# Nanobody mutations against a RidA family protein

The target is a RidA family protein from Actinomycetes.

Target sequence: MTTDFSHPAGLLDQKDYWPVAVGTGSRVVTLAGQVGVSAAGAVEAADLAGQIHSALRNVATGVRGAGGDVHDIARLTFYVVGWTPDLAEVLFEGVARAQAGEGYPSPMPPLTLIGVQALWSPELLVEIEAIAVLD

Starting nanobody sequence: QVKLEESGGGLVQAGRSLRLSCAASEHLDSLAVIGWFRQAPGKERESVAVIIISSDFTSYADSVKGRFTISRDNAKKTLYLQMNSLKPEDTAVYYCAAAKKDSNRGSSWGQGTQVTVSS

Co-folded model of the target and the binder:
């Protein structure tokens, strides 16, 4: 099974994530949105960078439970409470922790970030969903 | 995969300092990120500090900001963690971890080094 990343001509040249991924395989894995909580439901960090890392760890756990790993992820979607562009450095901190800690690729798989008004509980700052492709 | 080996752990009194080292088998410029993680007994492994290699940007966990400093020596292929004003809460096994540039092969981990901070 192979996930091939590319920057086709004509798309904006982003250095932080690949715009295109082609997953080759017979199974599509989708995950419920993951938030920065432990398996017992406790919020693992009060700050956004820590919650991003925790949520990405939970995404990795979900993909591994389905028989894959982070290199099989073809798409990520970030929902961030109260997003403003000056939070970009905080986003990069959380992502870097997950790249080092969970082995996420650098650059990241294709991803979308959308600011939202609220998540399920007021202490949650981010929710992340993923799609992976497996053999 | 890059091989990583930590050293410099030990028993230290609260308020004192300790410096950890992580020797890498490859030039650090071949990496996308490298950093320190720790795991206390009964807790999840957590990020302590990371360097994004391409930009030399450093990030710290809130609990260690102002006390810990991550740095590197490219000539020696070595990552450092200077830990000042140590607290009993810093007691953990400390791990070095890294991911290579343009790699879909996951991260590499050292074996860990124990840091114990006595009150």
């Amino acid at each position: 099974m192979t996930t091939d990343f590319s920057h086709p001509a004509g798309l904006l040249d982003q250095k932080d994530y690949w715009p295109v991924a082609v997953g080759t395989g017979s199974r599509v894995v989708t995950l419920a949105g993951q938030v920065g909580v432990s398996a017992a439901g406790a919020v693992e960090a009060a700050d956004l960078a820590g919650q991003i890392h925790s949520a990405l760890r939970n995404v990795a756990t979900g993909v591994r439970g389905a028989g894959g790993d982070v290199h099989d992820i073809a798409r990520l979607t970030f929902y961030v409470v109260g997003w403003t562009p000056d939070l970009a450095e905080v986003l990069f901190e959380g992502v870097a922790r997950a790249q080092a800690g969970e082995g996420y690729p650098s650059p990241m798989p294709p991803l979308t970030l959308i600011g939202v008004q609220a998540l399920w509980s007021p202490e949650l700052l981010v929710e992340i969903e993923a799609i992976a492709v497996l053999d | 995969q890059v091989k990583l080996e930590e050293s410099g752990g030990g028993l230290v009194q609260a308020g004192r300092s300790l410096r950890l080292s992580c020797a890498a088998s490859e030039h650090l410029d071949s990496l996308a990120v490298i950093g320190w993680f720790r795991q206390a007994p009964g807790k999840e492994r957590e990020s302590v500090a990371v360097i994004i290699i391409s930009s030399d940007f450093t990030s710290y966990a809130d609990s260690v900001k102002g006390r810990f400093t991550i740095s590197r020596d490219n000539a020696k292929k070595t990552l450092y963690l200077q830990m000042n004003s140590l607290k009993p809460e810093d007691t953990a096994v400390y791990y070095c971890a890294a991911a290579k540039k343009d790699s879909n092969r996951g991260s590499s981990w050292g074996q860990g080094t124990q840091v114990t901070v006595s009150s």

All structures and changes in binding described here are computational predictions, and none has been checked by experiment.

## CDR3 and CDR1

The first candidate, R105S, is predicted to improve binding over the starting nanobody. Neither arginine nor serine at this CDR3 position keeps a lasting contact with the target, so the contacts do not explain the gain. R105S becomes the running best.

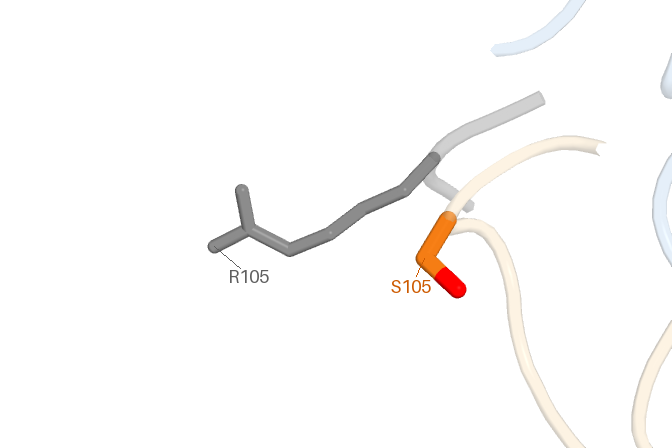
R105S, with no target residue near enough to draw; close-ups show the old side chain in gray, the new in orange and any target residues in blue. Only one of the repeated predictions is pictured each time, with dashes for its possible hydrogen bonds; only those that persist from model to model count as bonds in the text.

With V33Y+S107K, predicted affinity decreases sharply. In the running best, V33 of CDR1 rests against target A96, Q99 and A100, while S107 of CDR3 hydrogen-bonds to the backbone of target A100. The candidate cannot be placed reliably on the target. Two larger side chains may crowd this closely fitted stretch of helix, though neither can be blamed individually.

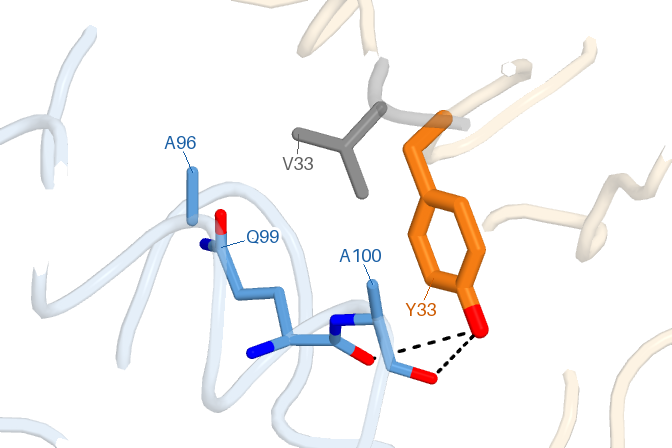
V33Y beside target A96, Q99 and A100.

N104K+G106I, both in CDR3, is predicted to impair binding severely. Binder N104 ordinarily lies against target M1, H71 and P105 and hydrogen-bonds to the H71 backbone, while binder G106 just grazes target G103. No dependable binding arrangement emerges for the pair. Lysine may fit poorly where the short amide sits, and isoleucine may restrict a loop shape that glycine allows, but the effects are not separated here.

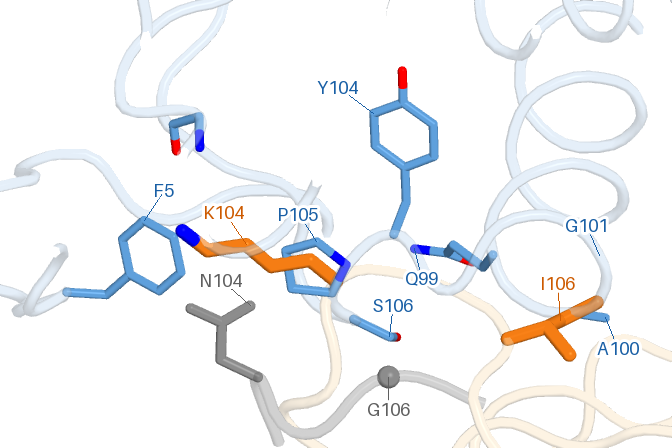
N104K+G106I overlaid on the earlier pose, with target residues including F5, I73, Y104 and P105.

The modelled interface deteriorates with D102Y. This CDR3 position forms a backbone-to-backbone hydrogen bond with target S106 before and after the mutation, and the tyrosine adds packing against target W18 and P107. The contacts therefore offer no reason for the decline, and they show that extra packing does not guarantee a better prediction. The running best still carries only R105S.

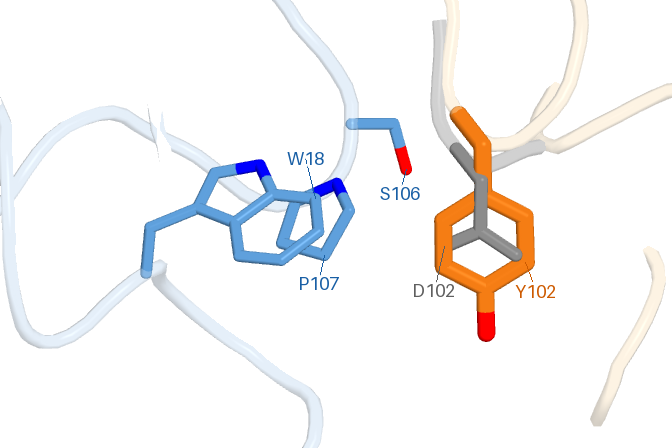
D102Y with target W18, S106 and P107.

## CDR2 and CDR3 around the target helix

I52Y brings a large decrease in predicted affinity. I52 of CDR2 makes a hydrophobic contact with target F92 and A96, which lie one helical turn apart. With tyrosine, the nanobody's position becomes uncertain. A compact aliphatic side chain seems to suit this patch, whereas a long ring with a polar tip may not fit.

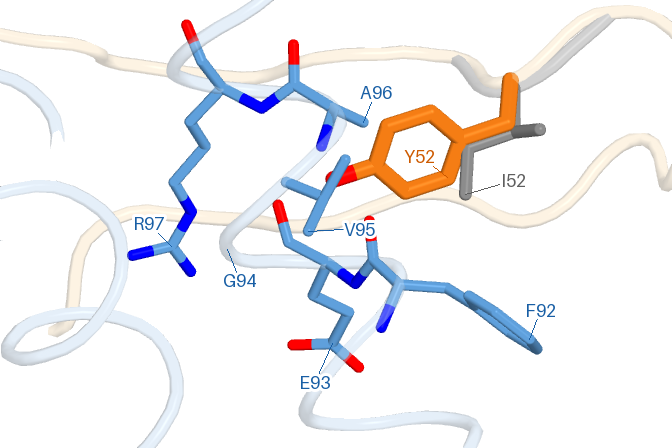
I52Y superimposed on the earlier pose, alongside target F92 through R97.

A97Y is predicted to impair binding greatly. Binder A97, at the base of CDR3, only brushes target A100, and the tyrosine candidate yields no trustworthy complex. A light contact need not mean spare room: the alanine probably occupies a space too shallow for an aromatic ring.

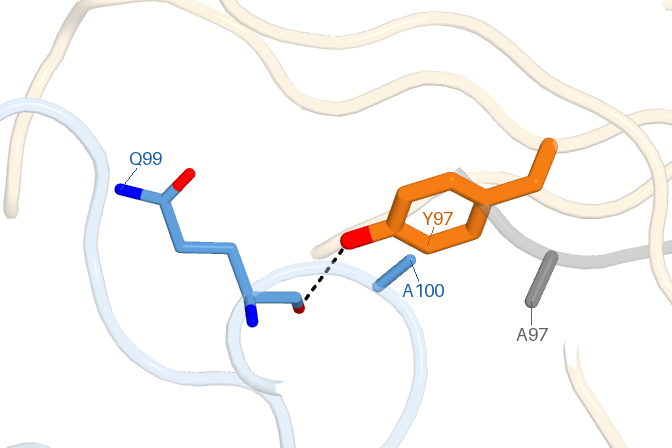
A97Y near target Q99 and A100.

For N104V, the modelled interface deteriorates markedly. The binder's asparagine touches target M1, H71 and P105 and bonds to the H71 backbone, whereas the valine candidate has no well-defined placement. Valine is similar in size but branches close to the backbone and lacks a polar group, so the amide's shape or hydrogen bonding may be what matters.

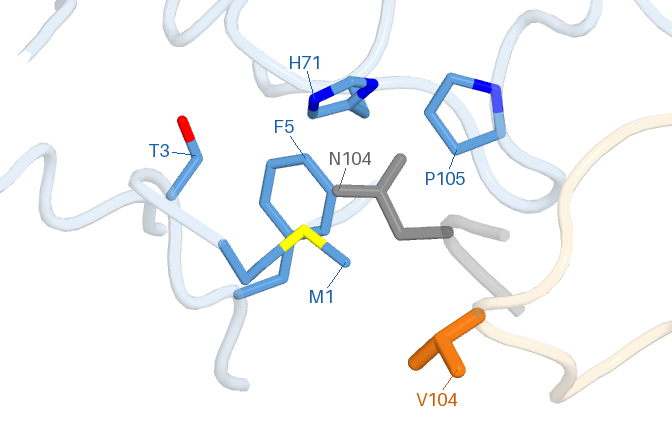
N104V laid over the earlier pose, with target M1, T3, F5, H71 and P105.

Predicted affinity decreases steeply with F57G. The ring of CDR2 residue F57 lies across target E89 and E93, whose side chains offer nonpolar carbon surface despite their charged ends. With glycine, the complex is no longer modelled with confidence. Losing the side chain presumably removes this packing and may also loosen the loop.

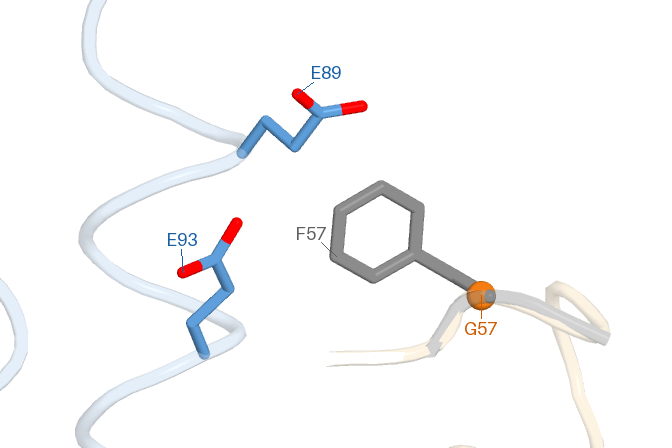
F57G overlaid on the earlier pose, opposite target E89 and E93.

With S54D, predicted affinity increases. This CDR2 position has no persistent target contact as either serine or aspartate. An effect on loop shape or overall charge is possible, but the contacts leave the cause open. The running best now carries R105S+S54D.

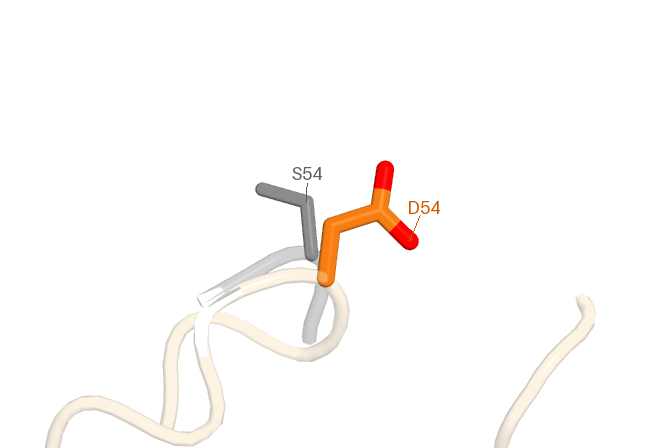
S54D, with no target residue close enough to be shown.

F57M+S59N is predicted to impair binding severely. In CDR2, F57 covers target E89 and E93, while S59 sits against target E93 and hydrogen-bonds to both it and target R97. The double mutant finds no reliable orientation. Asparagine may upset the geometry of the serine's hydrogen bonds, or flexible methionine may replace the ring poorly; this candidate cannot distinguish the two.

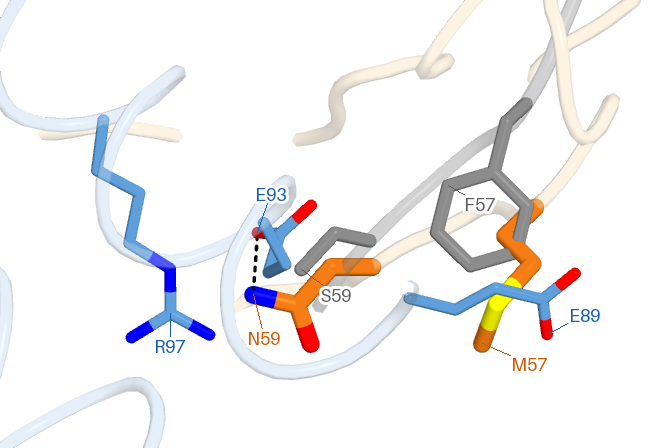
F57M+S59N with target E89, E93 and R97.

## CDR3 at the helix end and nearby target segments

The modelled interface deteriorates greatly with S107Q. Both binder residues hydrogen-bond to the backbone of target A100, but serine also nestles against A100, whereas glutamine packs against target G103 instead. Keeping the hydrogen bond is evidently not enough. A short side chain probably lets CDR3 sit closer to the end of the helix, which would also fit the result for the pair containing S107K.

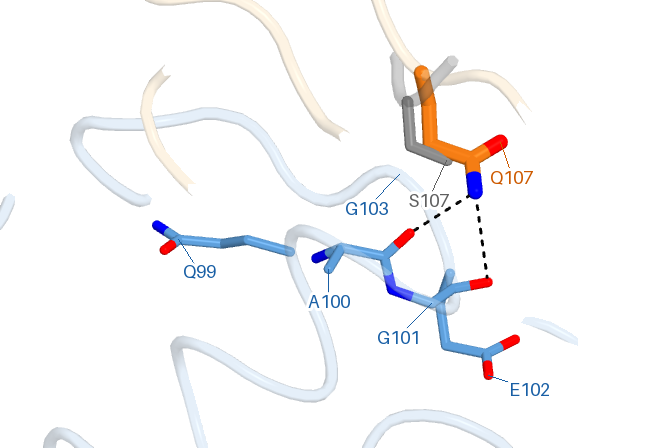
S107Q beside target Q99, A100, G101, E102 and G103.

N104R decreases predicted affinity. The binder's asparagine packs against target M1 and H71; arginine gives this up for a hydrogen bond to the backbone of target T3. Elsewhere, binder I52 loses its contact with target F92, suggesting that the long side chain shifts the nanobody. The new bond may explain why the penalty is milder than with valine.

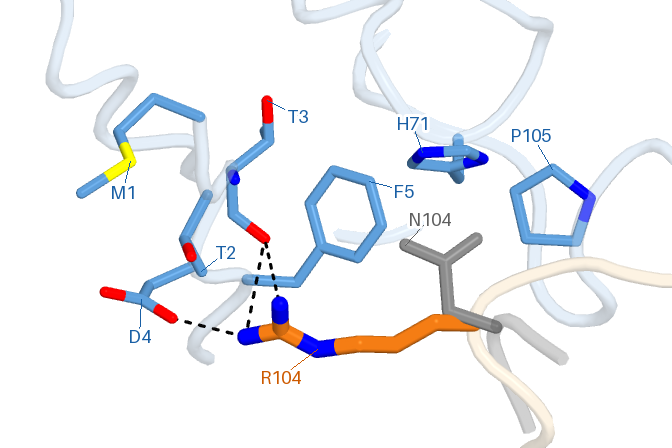
N104R with target M1 through F5, H71 and P105.

A99V is predicted to improve binding. Alanine at this CDR3 position hardly reaches target Q99, while valine packs against it. The two added methyl groups plausibly fill a small gap without displacing neighbouring residues. A99V joins R105S and S54D in the running best.

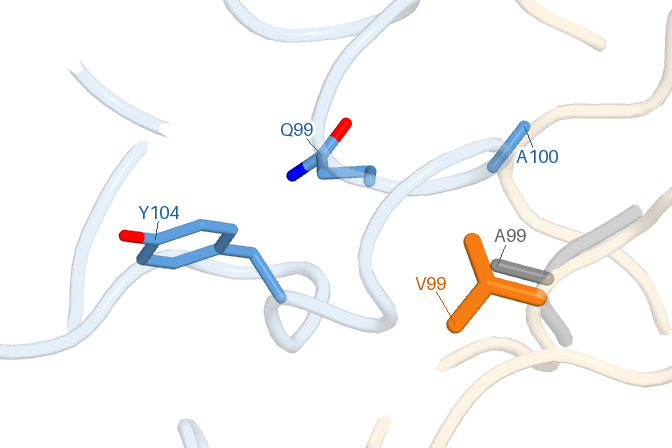
A99V next to target Q99, A100 and Y104.

With V99Y at the same position, predicted affinity decreases sharply. Valine's contact with target Q99 gives way to a complex too uncertain to interpret. Taken together, the three residues suggest a narrow size window, in which alanine underfills the space, valine fits and tyrosine is too large. Valine is kept.

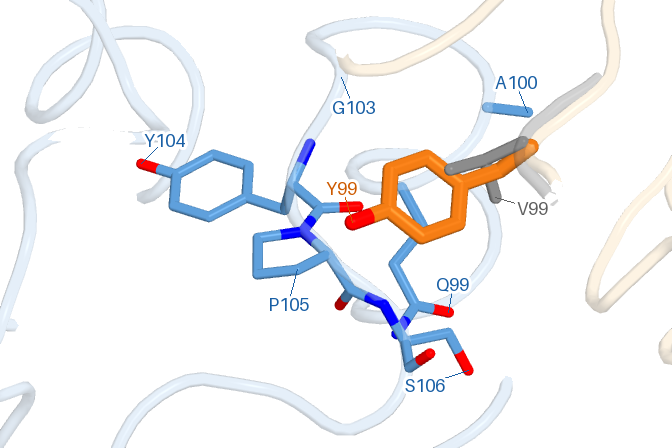
V99Y superimposed on the earlier pose, with target Q99, A100 and G103 through S106.

G106A is predicted to impair binding. Glycine and alanine both make only glancing contact with target G103, but nearby binder N104 loses its packing against target H71. Even one methyl group may reshape this part of CDR3 and move a neighbour off its contact. A need for glycine would also be consistent with the pair containing G106I.

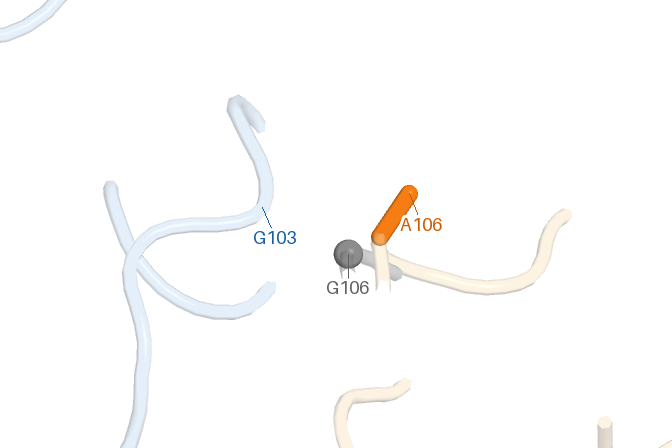
G106A near target G103.

## The CDR2 and CDR3 edges of the interface

With F57I+D102Y, the modelled interface improves. In CDR2, isoleucine retains the phenylalanine's contact with target E89 but not the one with target E93. In CDR3, tyrosine preserves the backbone hydrogen bond to target S106 and adds packing against target W18 and P107, both natural partners for an aromatic ring.

However, D102Y alone makes these same contacts in an earlier candidate, where it is predicted to impair binding. F57I is never tested alone, and the background now includes S54D and A99V, so neither mutation can take the credit. The pair is carried forward together.

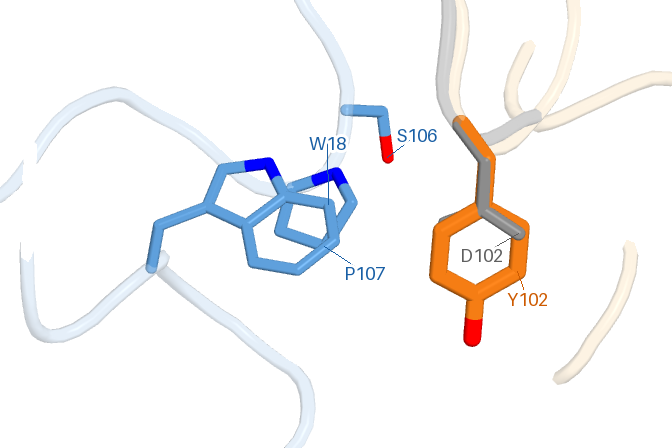
D102Y in the paired candidate, with target W18, S106 and P107.

## What the target wants from a binder

The overall best design is S54D+F57I+A99V+D102Y+R105S. Its predicted affinity is far higher than that of the starting nanobody, and its interface is modelled with confidence.

Final sequence: QVKLEESGGGLVQAGRSLRLSCAASEHLDSLAVIGWFRQAPGKERESVAVIIIDSDITSYADSVKGRFTISRDNAKKTLYLQMNSLKPEDTAVYYCAAVKKYSNSGSSWGQGTQVTVSS

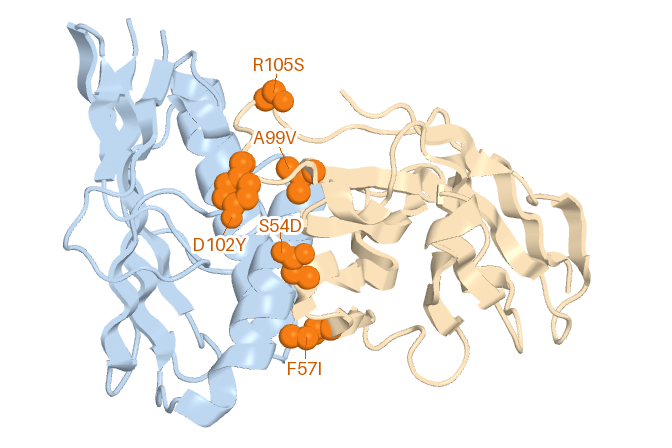
The whole final complex, with the target pale blue, the binder pale orange and the side chains that differ from the start as orange spheres.

The predictions favor a close fit along the target helix from E89 to G101. Compact hydrophobic side chains at binder V33, I52 and V99 cover target F92, A96, Q99 and A100. Binder position 57 appears to need a side chain that reaches target E89, such as phenylalanine or, alongside Y102, isoleucine. Untested binder residues complete this surface: F37 and W109 meet the helix end, while S47, V50 and the Y60 backbone engage target R97.

For polar contacts, the predictions favor keeping short side chains. Binder S107 bonds to the backbone of target A100, and binder N104 to that of target H71. Binder S59 bridges target E93 and R97, although it is only mutated as part of a pair. Glycine is preferred at binder position 106, and the binder's D54 and S105 are favored without any steady target contact. Binder position 102 holds target S106 through its backbone, with tyrosine supported only in the final combination.

The predictions argue against tyrosine at binder positions 52, 97 and 99, longer side chains at 104 and 107, valine at 104 and glycine at 57. Against this helix, they favor modest filling of gaps that leaves the neighbouring contacts intact.